# Study questions on a two-helix minibinder for a bacterial reductase

The target is 2-hydroxy-3-oxopropionate reductase from Bacteria.

Target sequence: MTKAAFCGLGRMGVPMAARLLEAGHDVAVWNRTPERGASLVENGASQATSPAEAAAGAEVVITMLADPQALELVVFGEDGVAAGVRPGCAFVEMSTIGVDAVLSLAARLPDGVDMLDAPVLGSVPQATDGTLKIFVGGDETVLERCRPVLEAMGTPRHLGALGAGAAMKLVANSTLGVLMCGLAEALALADALGLEEAAVLDVLAESPIGATVKSKRTKVESGVYEPNFTLALAAKDLGLVTSAAEAAALELRLAPAAQAWLERAATSGLGDLDYSAVIADVRGRPASGGSPPT

Starting binder, 77 residues: NKELLQMLYRLLDIIDDMIDMAYDLREEAEKDSKEDGDGDEDVKDLSDIIKQLSRIFGKTMRMASRLRRMIKEEEKQ

Here is the predicted structure of the unmutated complex.
Amino acid sequence: MTKAAFCGLGRMGVPMAARLLEAGHDVAVWNRTPERGASLVENGASQATSPAEAAAGAEVVITMLADPQALELVVFGEDGVAAGVRPGCAFVEMSTIGVDAVLSLAARLPDGVDMLDAPVLGSVPQATDGTLKIFVGGDETVLERCRPVLEAMGTPRHLGALGAGAAMKLVANSTLGVLMCGLAEALALADALGLEEAAVLDVLAESPIGATVKSKRTKVESGVYEPNFTLALAAKDLGLVTSAAEAAALELRLAPAAQAWLERAATSGLGDLDYSAVIADVRGRPASGGSPPT
Amino acid sequence: NKELLQMLYRLLDIIDDMIDMAYDLREEAEKDSKEDGDGDEDVKDLSDIIKQLSRIFGKTMRMASRLRRMIKEEEKQ
């Protein structure tokens, strides 16, 4: 049993924190919109009034937040995590924020507070089931202290020093946008060459891009791109990839080209749709985000 | 039963979208309250709606978790 604080109760944070409760940990929760914690409190979590209050009683503090600005406010703002943590606490950052942001955050934490970066691979089903893949950067002894908490939510994999988890997340995410834009161009080419869409999708489903085709085929066929992972977020993640490459003096060609497609689609008003809506933009077709009747 | 589990995951997505919409509406009501004071009752109502949707989200999540465990037990047989 570990005393844990969990800050950030969005779509992923709620099921992740619920896993900690199910594992028998003592959990304090905080969210800017405290109503999102109602189910967790009903199942035994304590509701903190600030991130500092949540952190003050915790051996492990977890953040799972949408963006770096929210993270900055929650950790370093008024009554933030940094004001409440005590020496010997481990701070575990599980959002997708980039390597430089991880290192900057660690340099600003109070003395005696250890940090892990531990972004995840998986979505709401894996968070609910406790089967997230967790990419961990940081000191192995800090990881071992946090392991009971991390294993409630998924399978931690130690990848190296602080920042290695964020780096692996960028590497994993670098292929999502590239593959989707590759599929978009293949379908646009098929249109220009006069091929039947169903036949093209059948062939491509059995090709190396087949998993991507299968996962998005219904959206492509219907023109309805309900978001699972928004196009705006996919563009942001490719921006993190290309910025990391530029800082390393590494030339990437596919990621910047995919970033350009996604940014164009976002500027065209598709940013709130699933990131596969870039297919519609590349093909010059209409796209919607609703679940229409029929 | 794997189809039922996917339906529960879709329901979670819908509830989360409703929470986001209620949050956006509350922000609009907060702007109206500042301009002429007419939004205060709406802010309270939308806060209650967000709270109740969050509870439904939690119940649906627990239903999905129970169904997943049942499916895994059947697959071990």
């Amino acid at each position: 049993m570990t005393k844990a604080a969990f800050c950030g109760l969005g779509r992923m944070g709620v099921p992740m924190a619920a896993r900690l409760l199910e594992a028998g940990h003592d959990v304090a929760v905080w969210n800017r919109t405290p109503e999102r914690g109602a189910s967790l409190v009903e199942n035994g979590a304590s509701q903190a009034t600030s991130p500092a209050e949540a952190a003050a009683g915790a051996e492990v503090v977890i953040t799972m937040l949408a963006d770096p600005q929210a993270l900055e406010l929650v950790v370093f703002g008024e009554d933030g995590v940094a004001a409440g943590v005590r020496p010997g606490c481990a701070f575990v950052e599980m959002s997708t924020i980039g390597v430089d942001a991880v290192l900057s955050l660690a340099a600003r934490l109070p003395d005696g507070v250890d940090m892990l970066d531990a972004p995840v691979l998986g979505s709401v089903p894996q968070a609910t089931d406790g089967t997230l893949k967790i990419f961990v950067g940081g000191d192995e002894t800090v990881l071992e202290r946090c392991r009971p908490v991390l294993e409630a939510m998924g399978t931690p994999r130690h990848l190296g020093a602080l920042g290695a988890g964020a780096a692996m997340k960028l590497v994993a995410n670098s292929t999502l946008g590239v593959l989707m834009c590759g599929l978009a161009e293949a379908l646009a080419l098929a249109d220009a060459l006069g091929l039947e869409e169903a036949a093209v999708l059948d062939v491509l489903a059995e090709s190396p891009i087949g998993a991507t085709v299968k996962s998005k085929r219904t959206k492509v066929e219907s023109g309805v791109y309900e978001p699972n992972f928004t196009l705006a977020l996919a563009a942001k993640d490719l921006g993190l990839v290309t910025s990391a490459a530029e800082a390393a003096a590494l030339e990437l060609r596919l990621a910047p080209a995919a970033q350009a497609w996604l940014e164009r689609a976002a500027t065209s008003g598709l940013g709130d749709l699933d990131y596969s809506a870039v297919i519609a933009d590349v093909r010059g077709r209409p796209a919607s985000g609703g679940s229409p009747p029929t | 039963n794997k189809e039922l589990l996917q339906m529960l995951y879709r329901l979670l997505d819908i509830i989360d979208d409703m929470i986001d919409m209620a949050y956006d509406l509350r922000e609009e009501a907060e702007k109206d309250s500042k301009e002429d004071g007419d939004g205060d009752e709406d802010v309270k109502d939308l806060s209650d709606i967000i709270k109740q949707l969050s509870r439904i989200f939690g119940k649906t999540m627990r239903m999905a978790s129970r169904l997943r465990r049942m499916i895994k037990e059947e697959e071990k047989q």

Every structure and every outcome below is computed, and no experiment has yet tested any of them.

1. The starting design is the first incumbent, the design each variant must beat. What happens when Phe57, in the binder's second helix, is changed from Phe to Tyr? The variant ranks far better and becomes the incumbent. Both side chains pack on the target's Val14, so the ring keeps its place. Elsewhere, binder Asp20 gains a salt bridge with target Arg11 and Arg69 gains one with Glu22, while Asp13 loses its bridge to Arg11, Met61 its packing on Val14 and Arg62 its hydrogen bond to Ser39. A likely reason is that Tyr keeps the aromatic face and adds a polar hydroxyl, which may suit a site this rich in charge.

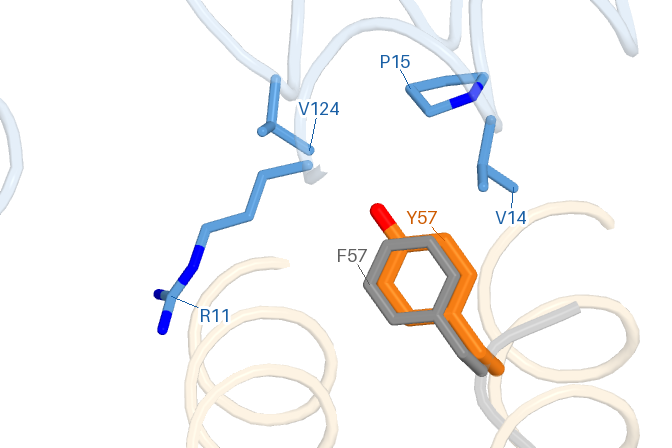
Close-up of Phe57 to Tyr, with the old side chain in gray, the new one in orange and target residues Arg11, Val14, Pro15 and Val124 in blue. Each close-up shows one of several predicted models, with close polar atoms joined by dashes; the text follows the consensus of the predictions, so the two can differ.

2. The incumbent now carries Tyr57. What does Ser65 to Val do, two turns further along the second helix? Computed binding goes down by a large margin, and the incumbent stays. Ser65 makes only slight contact with the target's Thr128. For Val65 the model offers no placement it trusts, so the contacts cannot explain the drop. Val is greasier and bulkier than Ser, but whether that is the cause remains open.

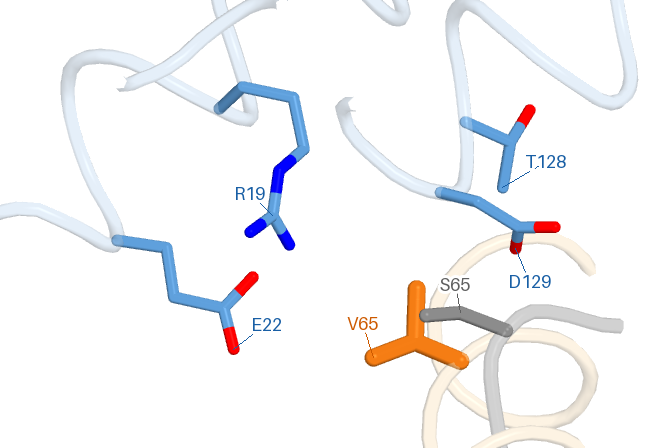
Close-up of Ser65 to Val, with target residues Arg19, Glu22, Thr128 and Asp129.

3. Tyr9 sits near the start of the first helix. What follows from Tyr9 to Trp? The substitution is predicted to impair binding severely, so Tyr9 stays. In the incumbent, Tyr9 packs on the target's Pro125 and hydrogen-bonds to Asp129. Trp9 packs on Pro125 and Thr128, but the hydrogen bond is gone. Binder Asp13 and Asp16 both gain salt bridges with target Arg11, and Met61 regains Val14, yet the ranking still falls. The lost polar contact is a plausible reason.

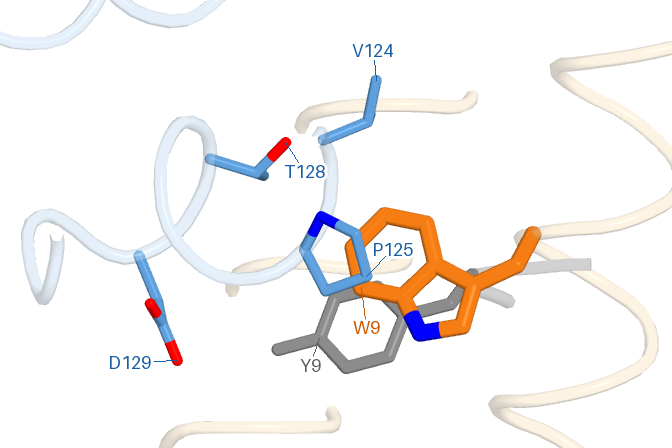
Close-up of Tyr9 to Trp, with target residues Val124, Pro125, Thr128 and Asp129.

4. Glu28 lies at the far end of the first helix. How does the design respond to Glu28 to Met? It ranks about the same, and the incumbent is kept. Neither side chain has a steady contact with the target, which probably explains why swapping a charged residue for a greasy one matters so little here. The one recorded change is elsewhere: binder Arg62 hydrogen-bonds to target Ser39.

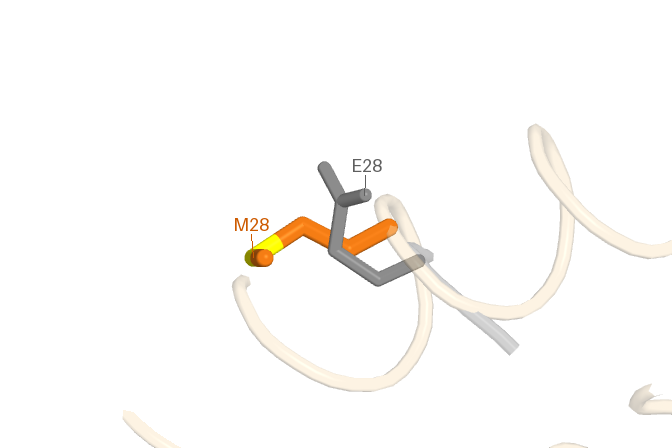
Close-up of Glu28 to Met, where no target residue is close enough to be drawn.

5. What about Asp17 to Tyr, in the middle of the first helix? The variant is expected to be a much weaker binder and is set aside. Asp17 forms a salt bridge with the target's Arg11; Tyr17 has no negative charge to offer and only grazes Pro227 and Gly289. Asp16 picks up a bridge to Arg11 and Met61 packs on Val14, but these gains do not rescue the ranking. Losing a negative charge beside Arg11 is the likeliest reason.

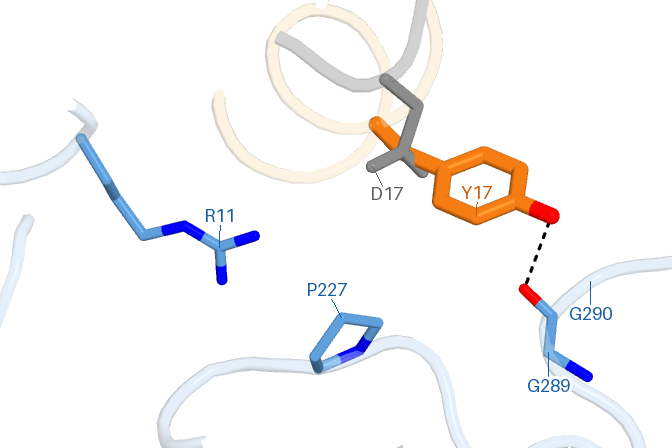
Close-up of Asp17 to Tyr, with target residues Arg11, Pro227, Gly289 and Gly290.

6. Three substitutions now arrive together: Tyr9 to Phe in the first helix, and Ser47 to Thr and Met61 to Leu in the second. Where does the combination rank? Far worse, so none of the three is carried forward. In the incumbent, Tyr9 packs on target Pro125 and hydrogen-bonds to Asp129, Met61 packs on Pro15, Ala18 and Thr128, and Ser47 just brushes Glu35. The model cannot settle where the new side chains go. Phe9 does lack the hydroxyl needed for that hydrogen bond, but the trial cannot say which substitution does the harm.

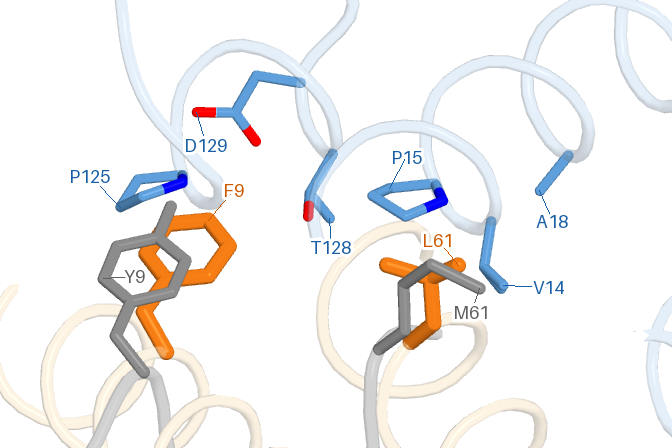
Close-up of Met61 to Leu and Tyr9 to Phe, with target residues Val14, Pro15, Ala18, Pro125, Thr128 and Asp129.

7. Ile19 is in the first helix. What does Ile19 to Gln do? It is predicted to destabilize the complex, and Ile19 is retained. Both side chains pack on the target's Arg36. The variant even gains contacts elsewhere: Lys51 packs on Ala38, and the Ser54 side chain hydrogen-bonds to the backbone of Arg36 and Ala38. The contact record therefore does not account for the loss, though Gln's polar end may be a poorer partner than Ile for the greasy part of the arginine.

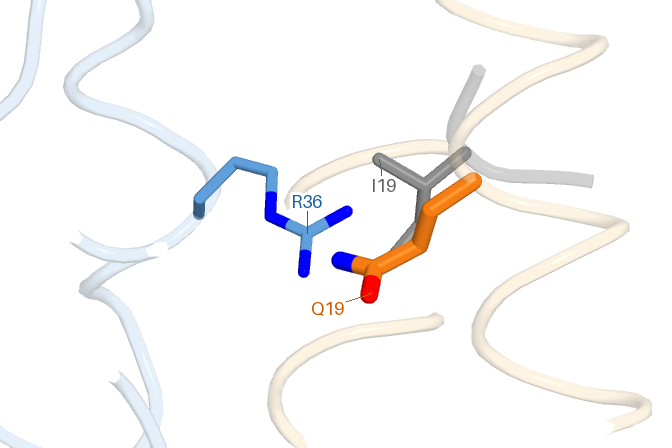
Close-up of Ile19 to Gln, with target residue Arg36.

8. What is the effect of Leu12 to Met, also in the first helix? This variant ranks better and becomes the incumbent, now carrying Met12 and Tyr57. Leu12 and Met12 alike touch the target's Val124 and Thr128 only lightly. Elsewhere, Met61 packs on Val14 and Arg62 hydrogen-bonds to Ser39. Met's more flexible chain may settle more easily against that surface, but the local contacts do not prove it.

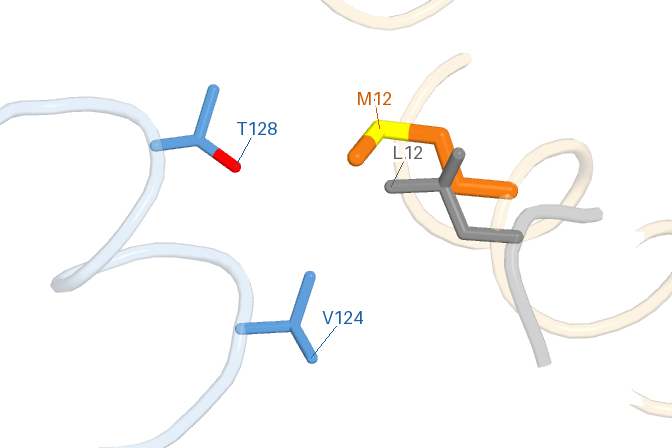
Close-up of Leu12 to Met, with target residues Val124 and Thr128.

9. Lys72 is near the end of the second helix. Does Lys72 to Arg change anything? The ranking is essentially unmoved, and Lys72 stays. The lysine has no steady contact with the target, and the arginine merely brushes Thr131. Both are positively charged, so a small effect is unsurprising.

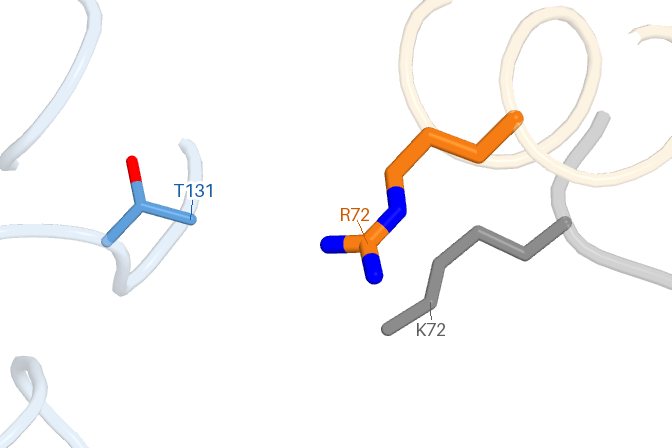
Close-up of Lys72 to Arg, with target residue Thr131.

10. Position 57 returns with a different aromatic ring. How does Tyr57 to Trp compare with the incumbent? Computed binding goes down sharply, and Tyr57 remains. Trp57 still packs on the target's Val14 and adds Pro15, while Ser47 packs on Glu35. Against that, Met61 loses Val14 and Arg62 loses its hydrogen bond to Ser39. The larger ring may disturb its neighbors, making more contact locally at a cost nearby.

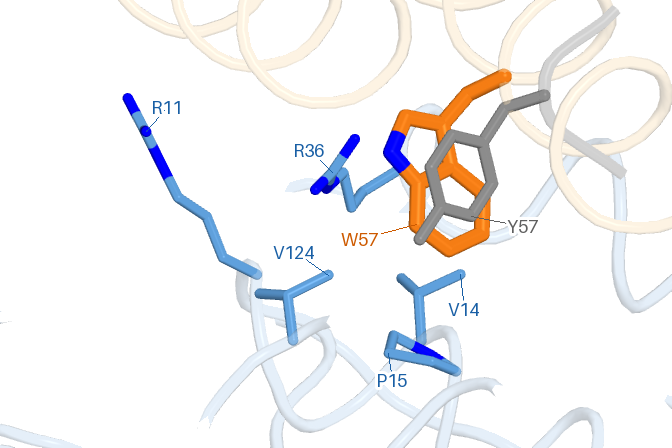
Close-up of Tyr57 to Trp, with target residues Arg11, Val14, Pro15, Arg36 and Val124.

11. Another trio is tried: Tyr23 to Asp in the first helix, with Arg55 to Lys and Ser65 to Val in the second. How does it fare? It is predicted to improve binding, and all three join Met12 and Tyr57 in the new incumbent. Asp23 keeps Tyr23's packing on the target's Thr33 and adds a hydrogen bond to it. Lys55 keeps the salt bridge with Glu42 and also packs on Ala38. Val65 packs on Thr128, where Ser65 made only slight contact. Met61's packing on Val14 and Arg62's bond to Ser39 are lost. The credit cannot be divided, and Ser65 to Val alone did badly on an earlier incumbent.

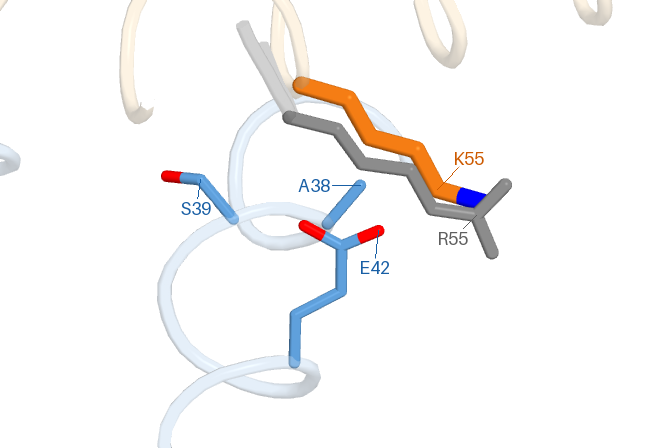
Close-up of Arg55 to Lys, with target residues Ala38, Ser39 and Glu42.

12. What if Tyr9 to Phe, Asp16 to Glu and Lys51 to Leu are made at once? The variant ranks worse, and none is kept. Phe9 still packs on the target's Pro125 and Thr128 but loses Tyr9's hydrogen bond to Asp129. Glu16 stays packed on Arg11 and gains a salt bridge with Arg36. Leu51 packs on Glu35 as Lys51 did, though without a positive charge to set against it. Either loss could contribute; the trial does not separate them.

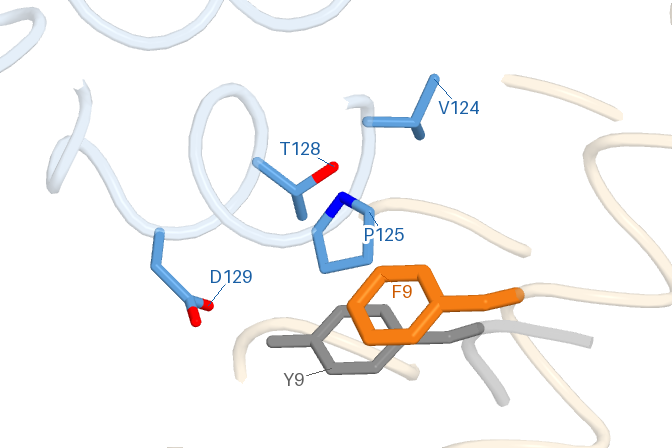
Close-up of Tyr9 to Phe, with target residues Val124, Pro125, Thr128 and Asp129.

13. Lys72 to Arg is tried again, on the five-substitution incumbent. Is the answer different? The ranking again hardly shifts, and Lys72 stays. This time the arginine forms a salt bridge with the target's Asp129. Binder Arg68 already pairs with that aspartate, so a second positive partner may add little.

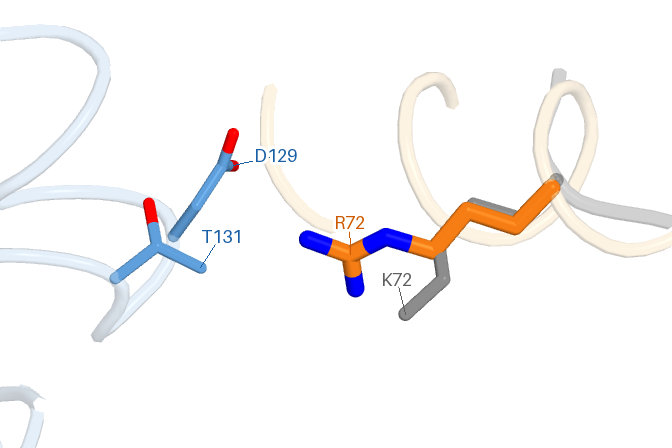
Close-up of Lys72 to Arg in the later incumbent, with target residues Asp129 and Thr131.

14. Arg10 is near the start of the first helix. What does Arg10 to Lys do? Computed binding stays about level, and Arg10 is kept. Each side chain reaches the target's Glu226 only lightly. Since the positive charge is preserved and the contact is slight, little change would be expected.

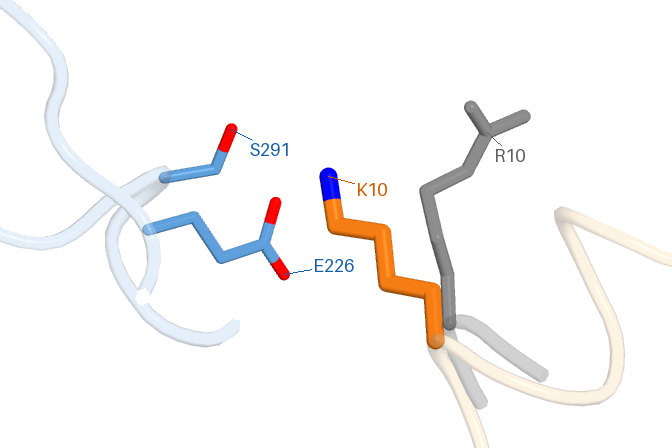
Close-up of Arg10 to Lys, with target residues Glu226 and Ser291.

15. Tyr57 to Trp also gets a second test, on the newer incumbent. Where does it land? It is expected to be a weaker binder, so Tyr57 stays. Trp57 again packs on the target's Val14 and Pro15. Asp23 gains a salt bridge with Arg32 and Met61 packs on Thr128, yet the ranking falls. Extra contacts do not make up for whatever the larger ring costs, and its size remains the simplest suspect.

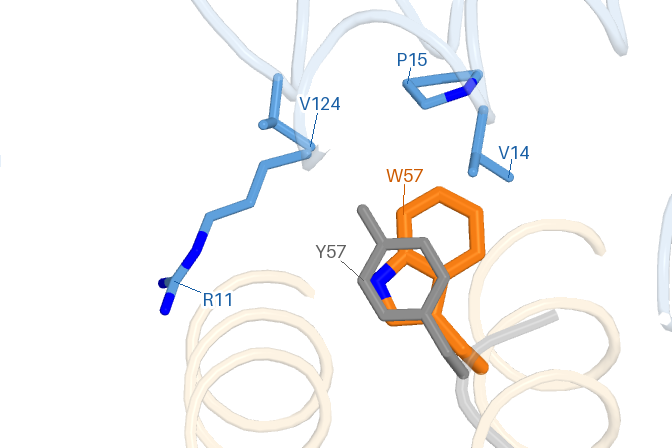
Close-up of Tyr57 to Trp in the later incumbent, with target residues Arg11, Val14, Pro15 and Val124.

The best design overall is therefore the incumbent from question 11, with Met12, Asp23, Lys55, Tyr57 and Val65. It ranks far better than the starting design.

Final binder: NKELLQMLYRLMDIIDDMIDMADDLREEAEKDSKEDGDGDEDVKDLSDIIKQLSKIYGKTMRMAVRLRRMIKEEEKQ

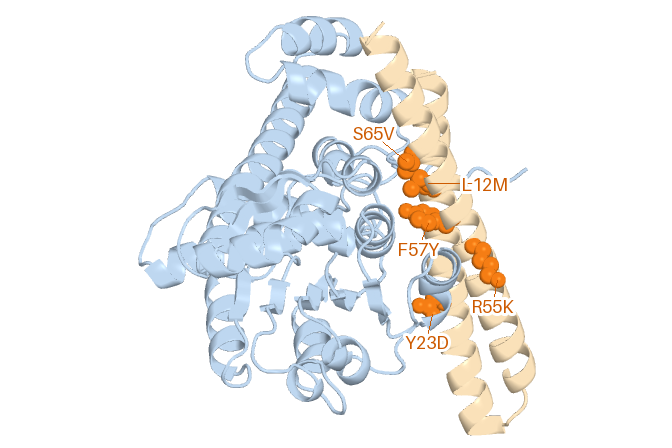
The whole final complex, with the target in pale blue, the binder in pale orange and the side chains that differ from the start as orange spheres.

What does this target want from a binder? The predictions favor an aromatic residue of the right size at position 57, against Val14: Tyr outranks Phe, and Trp loses twice. They also favor Tyr at position 9, which packs on Pro125 and hydrogen-bonds to Asp129. Trp fails there alone, while Phe has been tried only in losing combinations.

The target's arginines call for negative charge and some grease. Asp17 pairs with Arg11, and replacing it with Tyr is costly; Asp20, never varied, bridges Arg11 and Arg36. Ile19 is preferred to Gln against Arg36. Positive side chains suit the target's acids: Arg26 meets Glu35, Lys55 meets Glu42, Arg68 meets Asp129 and Arg69 meets Glu22, though of these only position 55 was varied, and only within a trio.

Met is favored at position 12. Asp23 and Val65 belong to a winning trio, so their separate worth is unproven, and Val65 may depend on its background. Positions 10, 28 and 72 tolerate the changes tried. What to avoid is removing a charge or hydroxyl that already has a partner, or enlarging a ring merely to gain contacts.